A tryptophan, the only one in its chain, lay on a helix at the edge of the site that a nanobody was modelled against. The target was a transcriptional repressor from Sphingobacterium.

Target sequence: MKKNEADPKQKSIGEASQEALTSQVYEKLINHNFIVNKQRKIVIEGLISQEERTTAEQLWLKIYKTKKISITTVYNTLNILCRNGIAYKFYDEINQAFYMIDQTFFL

Starting nanobody: QVQLQESGGGLVQPGGSLRLSCAASGSTVSTYIMGWYRQPPGKQREWVATIIDSGRTYYADSVKGRFAISRDNAKNTVYLQMNDLKPEDTAVYYCNAARDGVDSWGQGTQVTVSS

The two are predicted to dock like this:
Amino acid sequence: MKKNEADPKQKSIGEASQEALTSQVYEKLINHNFIVNKQRKIVIEGLISQEERTTAEQLWLKIYKTKKISITTVYNTLNILCRNGIAYKFYDEINQAFYMIDQTFFL
Amino acid sequence: QVQLQESGGGLVQPGGSLRLSCAASGSTVSTYIMGWYRQPPGKQREWVATIIDSGRTYYADSVKGRFAISRDNAKNTVYLQMNDLKPEDTAVYYCNAARDGVDSWGQGTQVTVSS
Repeated sequence: MKKNEADPKQKSIGEASQEALTSQVYEKLINHNFIVNKQRKIVIEGLISQEERTTAEQLWLKIYKTKKISITTVYNTLNILCRNGIAYKFYDEINQAFYMIDQTFFL
Repeated sequence: QVQLQESGGGLVQPGGSLRLSCAASGSTVSTYIMGWYRQPPGKQREWVATIIDSGRTYYADSVKGRFAISRDNAKNTVYLQMNDLKPEDTAVYYCNAARDGVDSWGQGTQVTVSS
């Protein structure tokens, strides 16, 4: 097994993969006639950068530290992503809603 | 499809108070994320306040502690109580209803804060 081929590209693969995923999300939304303005891009990039599931409020609090967008924008964007099969919504044992990128979208 | 009608705008002196109302018809406000936005003269529309379906409220930093959003489900109406008004609060105020990724907007009501 060649082990050295994976090591030189390990750092840039993650960044290149997120950039490619982000581009695929924008293309999908534009093709379905959704406007992808600056505020929606901020939410989409925030969600894609998550390694774990998030609530809408958790995502909003993270973004709001640097970008003063409404929590309404976060909810709207998450719902659009779910409608387009890019993200999915699920509930924990106390019926709290979580969101996550649907990894099958990128296959 | 929800329709929104704002009212309660007007001219007020600095330090004064106004209450804006957003009457909804065609659907119940409790199933929406309801909000207030404003557009100051010559500037882009900016977020002011949101009340989500659970009743939790959120505010832009510029109005926190001075403005209060509330909801009356029996009257199908959302309010924005604005206290300690400042000249920079001068704007057209819009009510917003969001559900399923779709926004609905009212026509706006003018608030002018001037001495």

All structures and binding outcomes here were computed, not measured. Residues are numbered sequentially along each chain, without an antibody numbering scheme. Each mutant was compared with the parent sequence, the best design up to that point, and its mutations were carried forward only if it did better.

The first mutant combined Tyr58→Asn in CDR2 with Asp100→Leu and Asp103→Leu in CDR3. Tyr58 had rested against the target's Glu57, Trp60 and Ile71, while the Asp100 backbone and Asp103 had hydrogen-bonded to its Arg83 and Asn76, respectively. This variant was predicted to be by far the weaker binder. No reliable pose emerged, and the loss of the ring could not be separated from the loss of the acids.

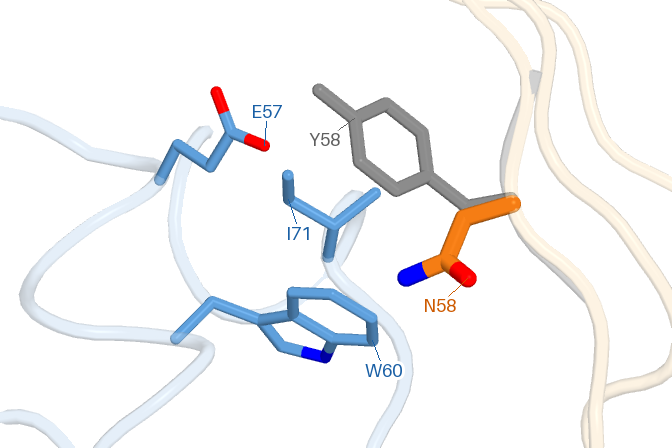
Tyr58→Asn overlaid on the parent pose by Glu57, Trp60 and Ile71, with the old side chain gray, the new one orange and target residues blue. In every panel, a dashed line is a polar contact in that particular model; a bond that most other predictions lack is treated as absent in the text.

Ile52→Pro, Tyr58→Met and Val102→Ile came next. Ile52 had leaned on target Tyr75, Tyr58 had covered the patch around Trp60, and Val102 had only grazed Arg83. The set was expected to weaken the complex greatly. The binder found no convincing placement, perhaps because proline distorted CDR2 or methionine made a poor substitute for a flat ring.

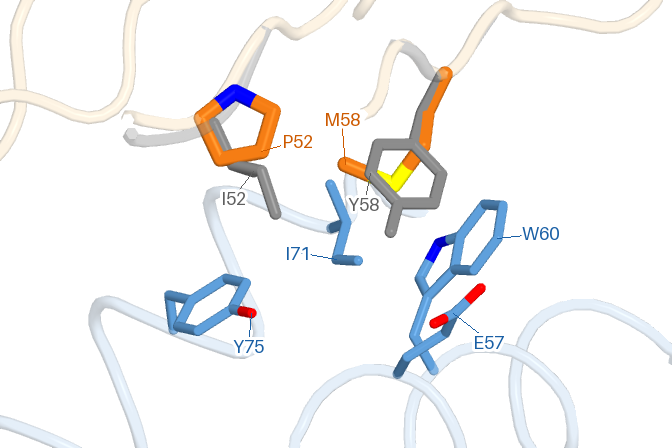
Tyr58→Met and Ile52→Pro overlaid on the parent pose near target Glu57, Trp60, Ile71 and Tyr75.

Ile52→Lys altered only the side chain lying against target Tyr75. It rendered the binder far less potent in the prediction. No dependable geometry resulted, but a long, charged side chain plausibly suited the aromatic surface less than a compact hydrocarbon.

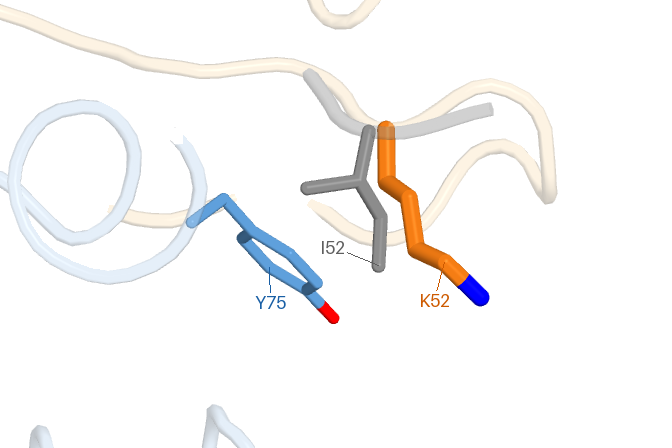
Ile52→Lys overlaid on the parent pose beside target Tyr75.

Tyr58→Glu replaced the ring that met the target's Glu57, Trp60 and Ile71. Its computed effect was strongly unfavorable, and the pose became uncertain. The mutation probably gave up broad packing while setting one carboxylate near another.

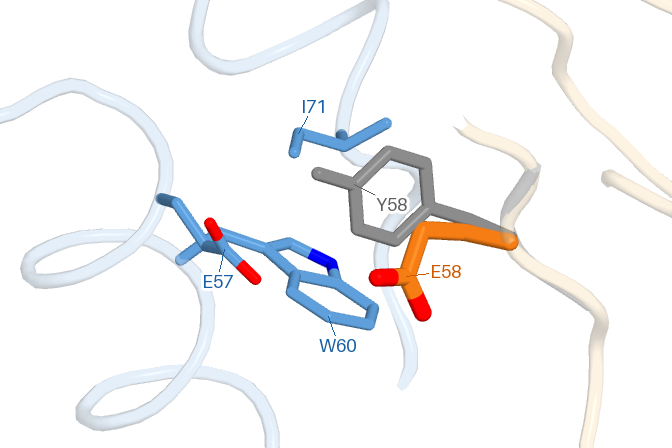
Tyr58→Glu overlaid on the parent pose near target Glu57, Trp60 and Ile71.

Thr50→Ser, Tyr59→Arg and Ala98→Gly were made together. Thr50 had touched target Ile71 and hydrogen-bonded to Thr72; Tyr59 had brushed Tyr64, and Ala98 had brushed Thr72 and Asn76. The mutant was the weaker predicted binder and lacked a settled pose. Removing methyl groups may have loosened the fit, though the arginine could equally have been responsible.

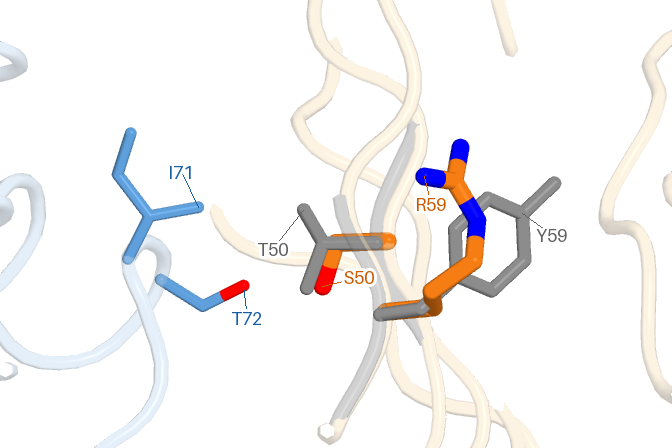
Thr50→Ser and Tyr59→Arg overlaid on the parent pose, with target Ile71 and Thr72.

Thr50→Leu, Ala98→Tyr and Asp103→Ser changed residues facing the target's Ile71, Thr72 and Asn76. A much weaker complex was expected. With no trustworthy pose, crowding by the larger side chains and the loss of hydrogen bonds both remained possible causes.

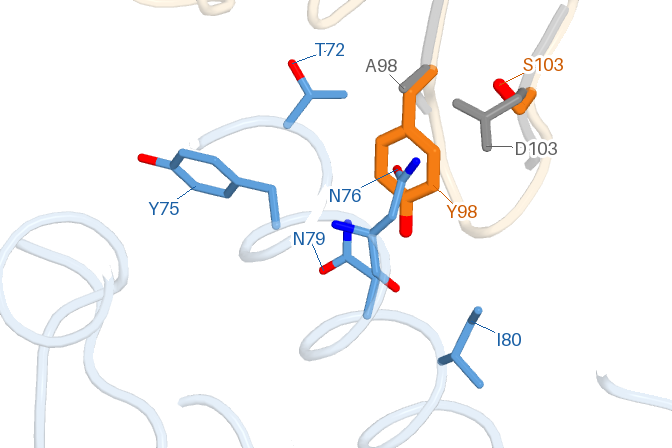
Ala98→Tyr and Asp103→Ser overlaid on the parent pose near target Thr72, Tyr75, Asn76, Asn79 and Ile80.

Thr50→Tyr, Tyr58→Trp and Asp103→Ile involved both residues touching target Ile71 and the acid bonded to Asn76. They left the binder much less potent, as modelled. It did not dock reliably, possibly because the enlarged side chains competed for room around Ile71.

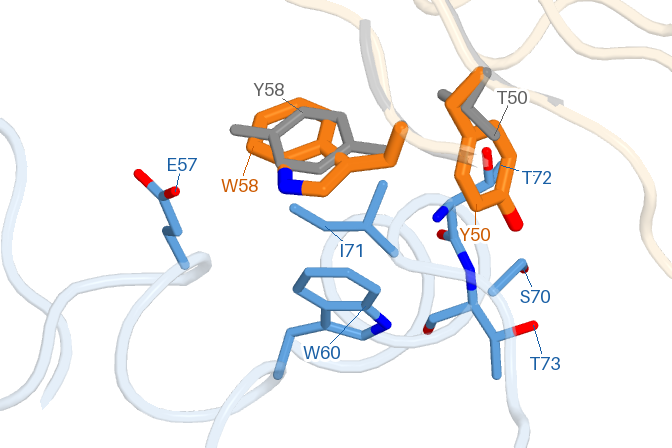
Tyr58→Trp and Thr50→Tyr overlaid on the parent pose near target Glu57, Trp60, Ile71 and Thr72.

Gly101→Ile added a side chain where CDR3 had skimmed the target's Arg40, Asn76, Asn79 and Ile80. The predicted effect was highly unfavorable. No firm pose was obtained; a rigid, branched hydrocarbon may have fitted badly among these mostly polar neighbors.

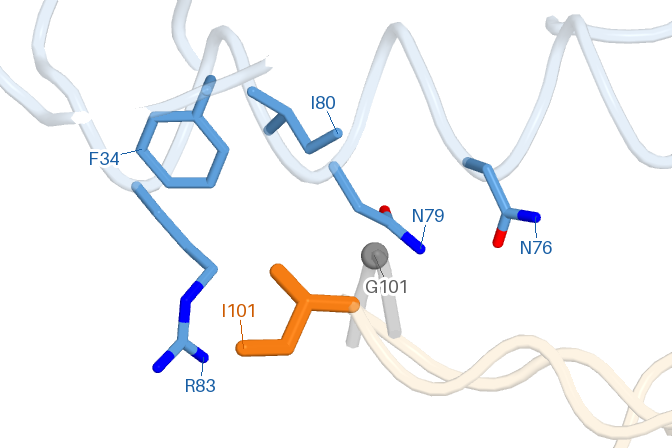
Gly101→Ile with target Phe34, Asn76, Asn79, Ile80 and Arg83.

Gly101→Asn put an amide at the same lightly engaged position. This variant was the stronger predicted binder and became the parent sequence. Asn101 hydrogen-bonded to target Arg40 and to the backbone of Asn33 and Ile35, and nestled against Phe34 and Ile35. An amide both donates and accepts hydrogen bonds, which probably let it satisfy this loop as isoleucine could not. Elsewhere the contacts shifted: binder Trp47 left target Tyr64 and gained Ile71, and binder Tyr58 left Trp60.

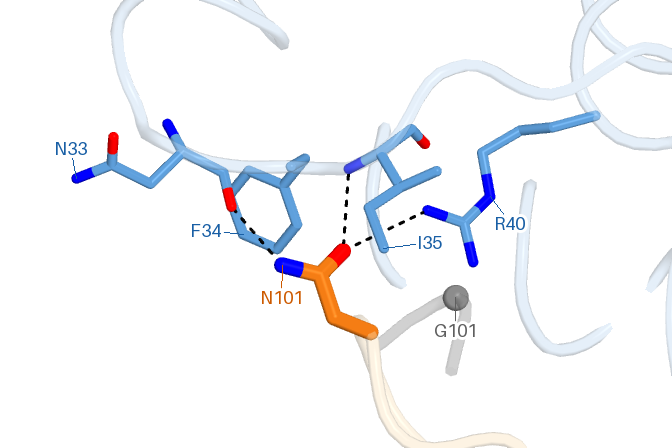
Gly101→Asn, with the old binder overlaid on the new pose, by target Asn33, Phe34, Ile35 and Arg40.

Ile52→Val, Tyr58→Phe and Asp100→Ser followed. Ile52 had lain on target Tyr75, to which Tyr58 now hydrogen-bonded. Asp100 had touched Phe34, bonded through its backbone to Arg40 and Asn76, and formed a salt bridge with Arg83. The combination was expected to weaken the complex severely. No credible pose remained, and the missing hydroxyl or the missing charge was a likely cause.

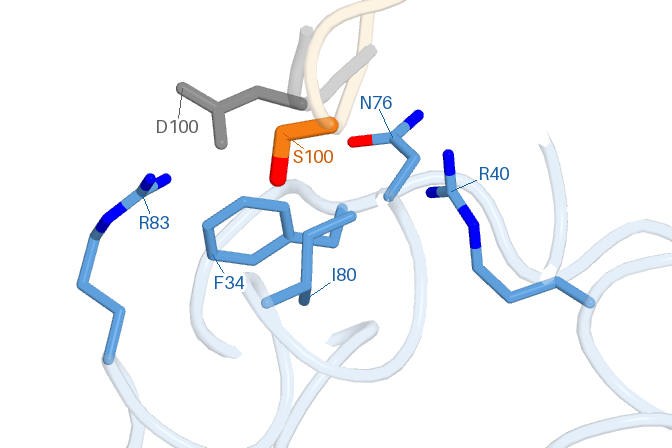
Asp100→Ser overlaid on the parent pose near target Phe34, Arg40, Asn76 and Arg83.

Ile33→Val shortened a CDR1 residue that had spanned the target's Thr72, Tyr75 and Asn76. It made the binder less potent in the model. Valine kept only Thr72, suggesting that isoleucine's extra carbon provided the reach to the next helical turn.

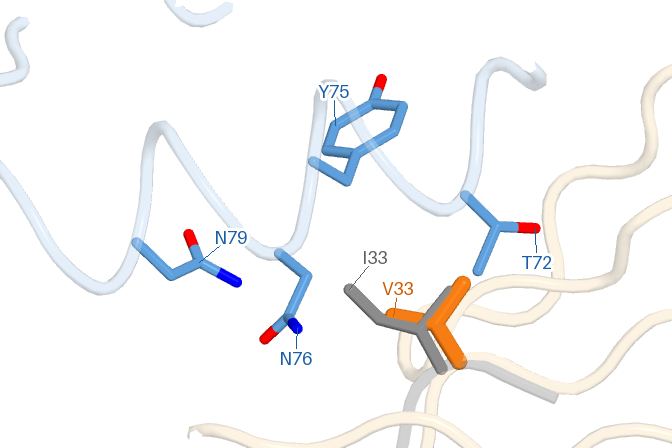
Ile33→Val with target Thr72, Tyr75, Asn76 and Asn79.

Thr28→Pro, Ile52→Val and Ala98→Ser formed the next mutant. Thr28 had made no lasting contact, Ile52 had met target Tyr75, and Ala98 had lain just within reach of Thr72 and Asn76. The computed effect was favorable, and all three were carried forward. Pro28 stayed clear of the target, Val52 retained Tyr75, and Ser98 hydrogen-bonded to Asn76, although binder Tyr37 and Trp47 lost target Ser70. The new bond was a plausible contributor, but this comparison could not apportion the gain.

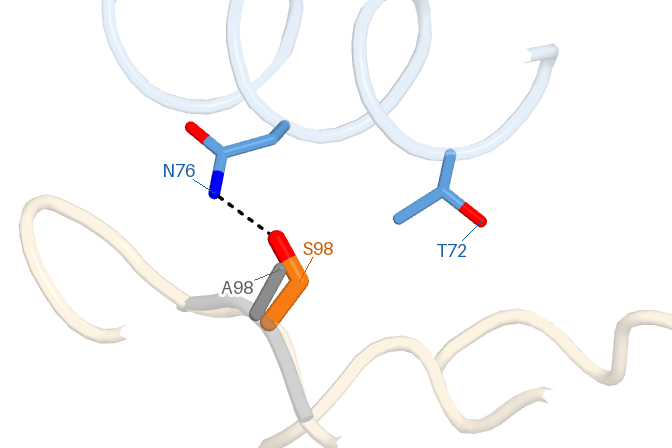
Ala98→Ser with target Thr72 and Asn76.

Thr50→Val exchanged a methyl for the hydroxyl bonded to target Thr72, beside the contact with Ile71. The variant was predicted to be much the weaker binder, with no reliable pose. Since the two residues are nearly the same shape, the hydroxyl probably mattered. Serine had kept it in an earlier, weaker mutant, but lacked the methyl and came with other mutations.

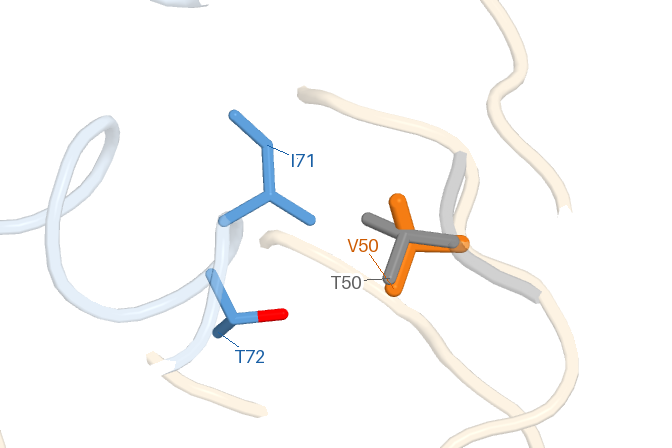
Thr50→Val overlaid on the parent pose by target Ile71 and Thr72.

Asp100→Trp replaced the acid that paired with target Arg83 and lay near Phe34, Arg40 and Asn76. It was expected to weaken the complex sharply. The placement became doubtful, presumably because the indole could not form the salt bridge and needed more space.

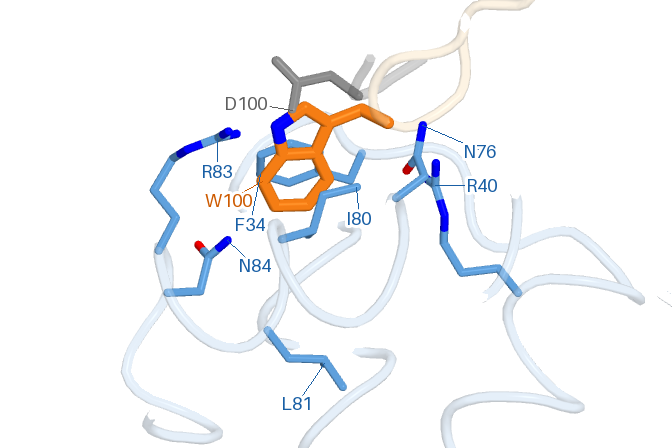
Asp100→Trp overlaid on the parent pose near target Phe34, Arg40, Asn76, Ile80 and Arg83.

Ser98→Thr added a methyl beside the hydroxyl bonded to target Asn76. It rendered the binder far less potent in the prediction. No secure pose was found, so crowding by the branch was only an inference.

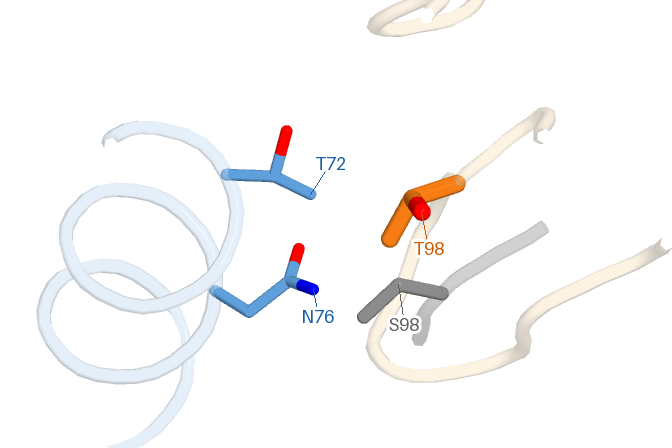
Ser98→Thr with target Thr72 and Asn76.

Tyr58→Arg, Asn96→Ala and Ser98→Asp were then combined. Tyr58 had contacted the target's Glu57, Ile71 and Tyr75, Asn96 had grazed Thr72, and Ser98 had bonded to Asn76. The modelled effect was strongly unfavorable, leaving no defined pose. Any attraction between arginine and Glu57 apparently failed to offset the combined losses.

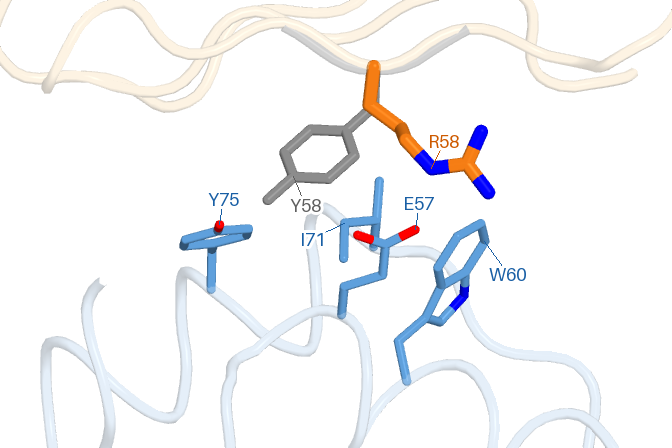
Tyr58→Arg overlaid on the parent pose near target Glu57, Trp60, Ile71 and Tyr75.

Arg56→Val removed a CDR2 side chain that had formed a salt bridge with target Glu57. This variant was the stronger predicted binder and became the parent sequence. Val56 made no persistent contact, so the contacts did not explain the gain. Exposed salt bridges often contribute little, and valine may have steadied CDR2.

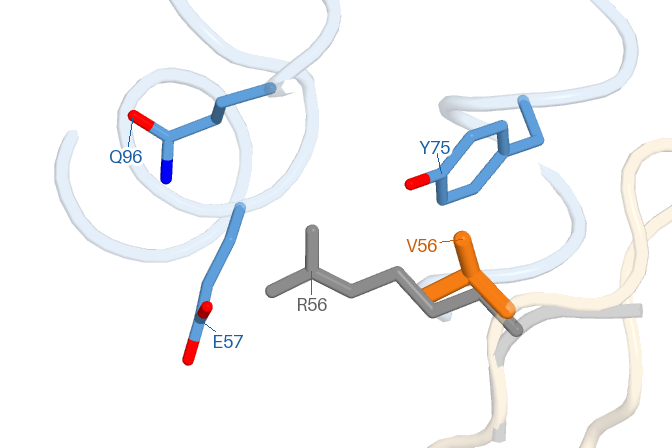
Arg56→Val with target Glu57, Tyr75 and Gln96.

Ser98→Ala removed the hydroxyl bonded to target Asn76, restoring the starting residue. The mutation was expected to weaken the complex. Alanine merely brushed Thr72 and Asn76, which supported a contribution from the serine's hydrogen bond.

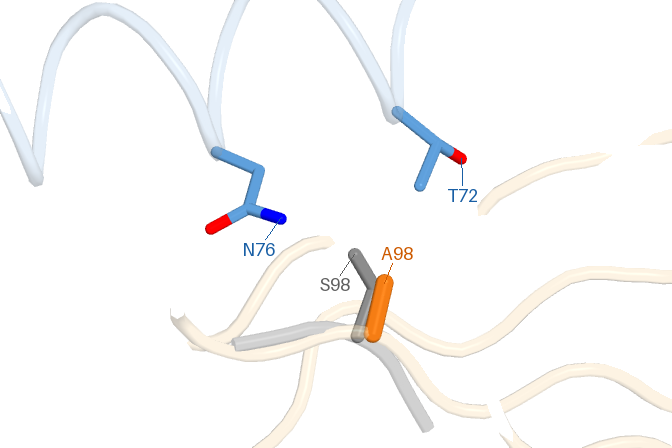
Ser98→Ala with target Thr72 and Asn76.

The best design carried Thr28→Pro, Ile52→Val, Arg56→Val, Ala98→Ser and Gly101→Asn. It was predicted to bind far better than the starting nanobody, with a confidently modelled interface.

Final nanobody: QVQLQESGGGLVQPGGSLRLSCAASGSPVSTYIMGWYRQPPGKQREWVATIVDSGVTYYADSVKGRFAISRDNAKNTVYLQMNDLKPEDTAVYYCNASRDNVDSWGQGTQVTVSS

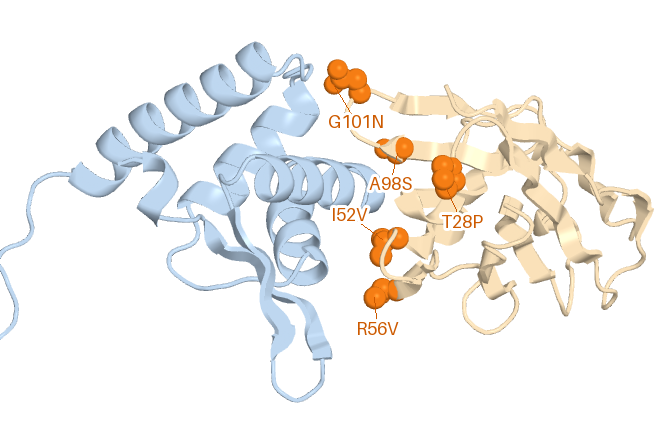
The final complex, with the target pale blue, the binder pale orange and side chains that differ from the start as orange spheres.

Along the target helix bearing Ile71, Thr72, Tyr75 and Asn76, the predictions favored closely sized side chains: isoleucine at binder position 33, threonine at 50, a compact hydrophobic residue at 52, tyrosine at 58 and unbranched serine at 98. Binder Trp47 covered target Trp60 and Ile71, and binder Asp53 hydrogen-bonded to Asn79, though neither was varied. In CDR3 the predictions favored aspartate at 100, opposite target Arg83, and asparagine at 101, engaging Arg40 and the loop from Asn33 to Ile35.

They disfavored lysine at 52, glutamate at 58, shortening at 33, loss of the hydroxyl at 50 or 98, branching at 98, and bulky hydrophobic residues at 100 or 101. Every mutant that replaced Tyr58 fared far worse, although only glutamate was tried alone. The salt bridge from binder position 56 to target Glu57 appeared dispensable.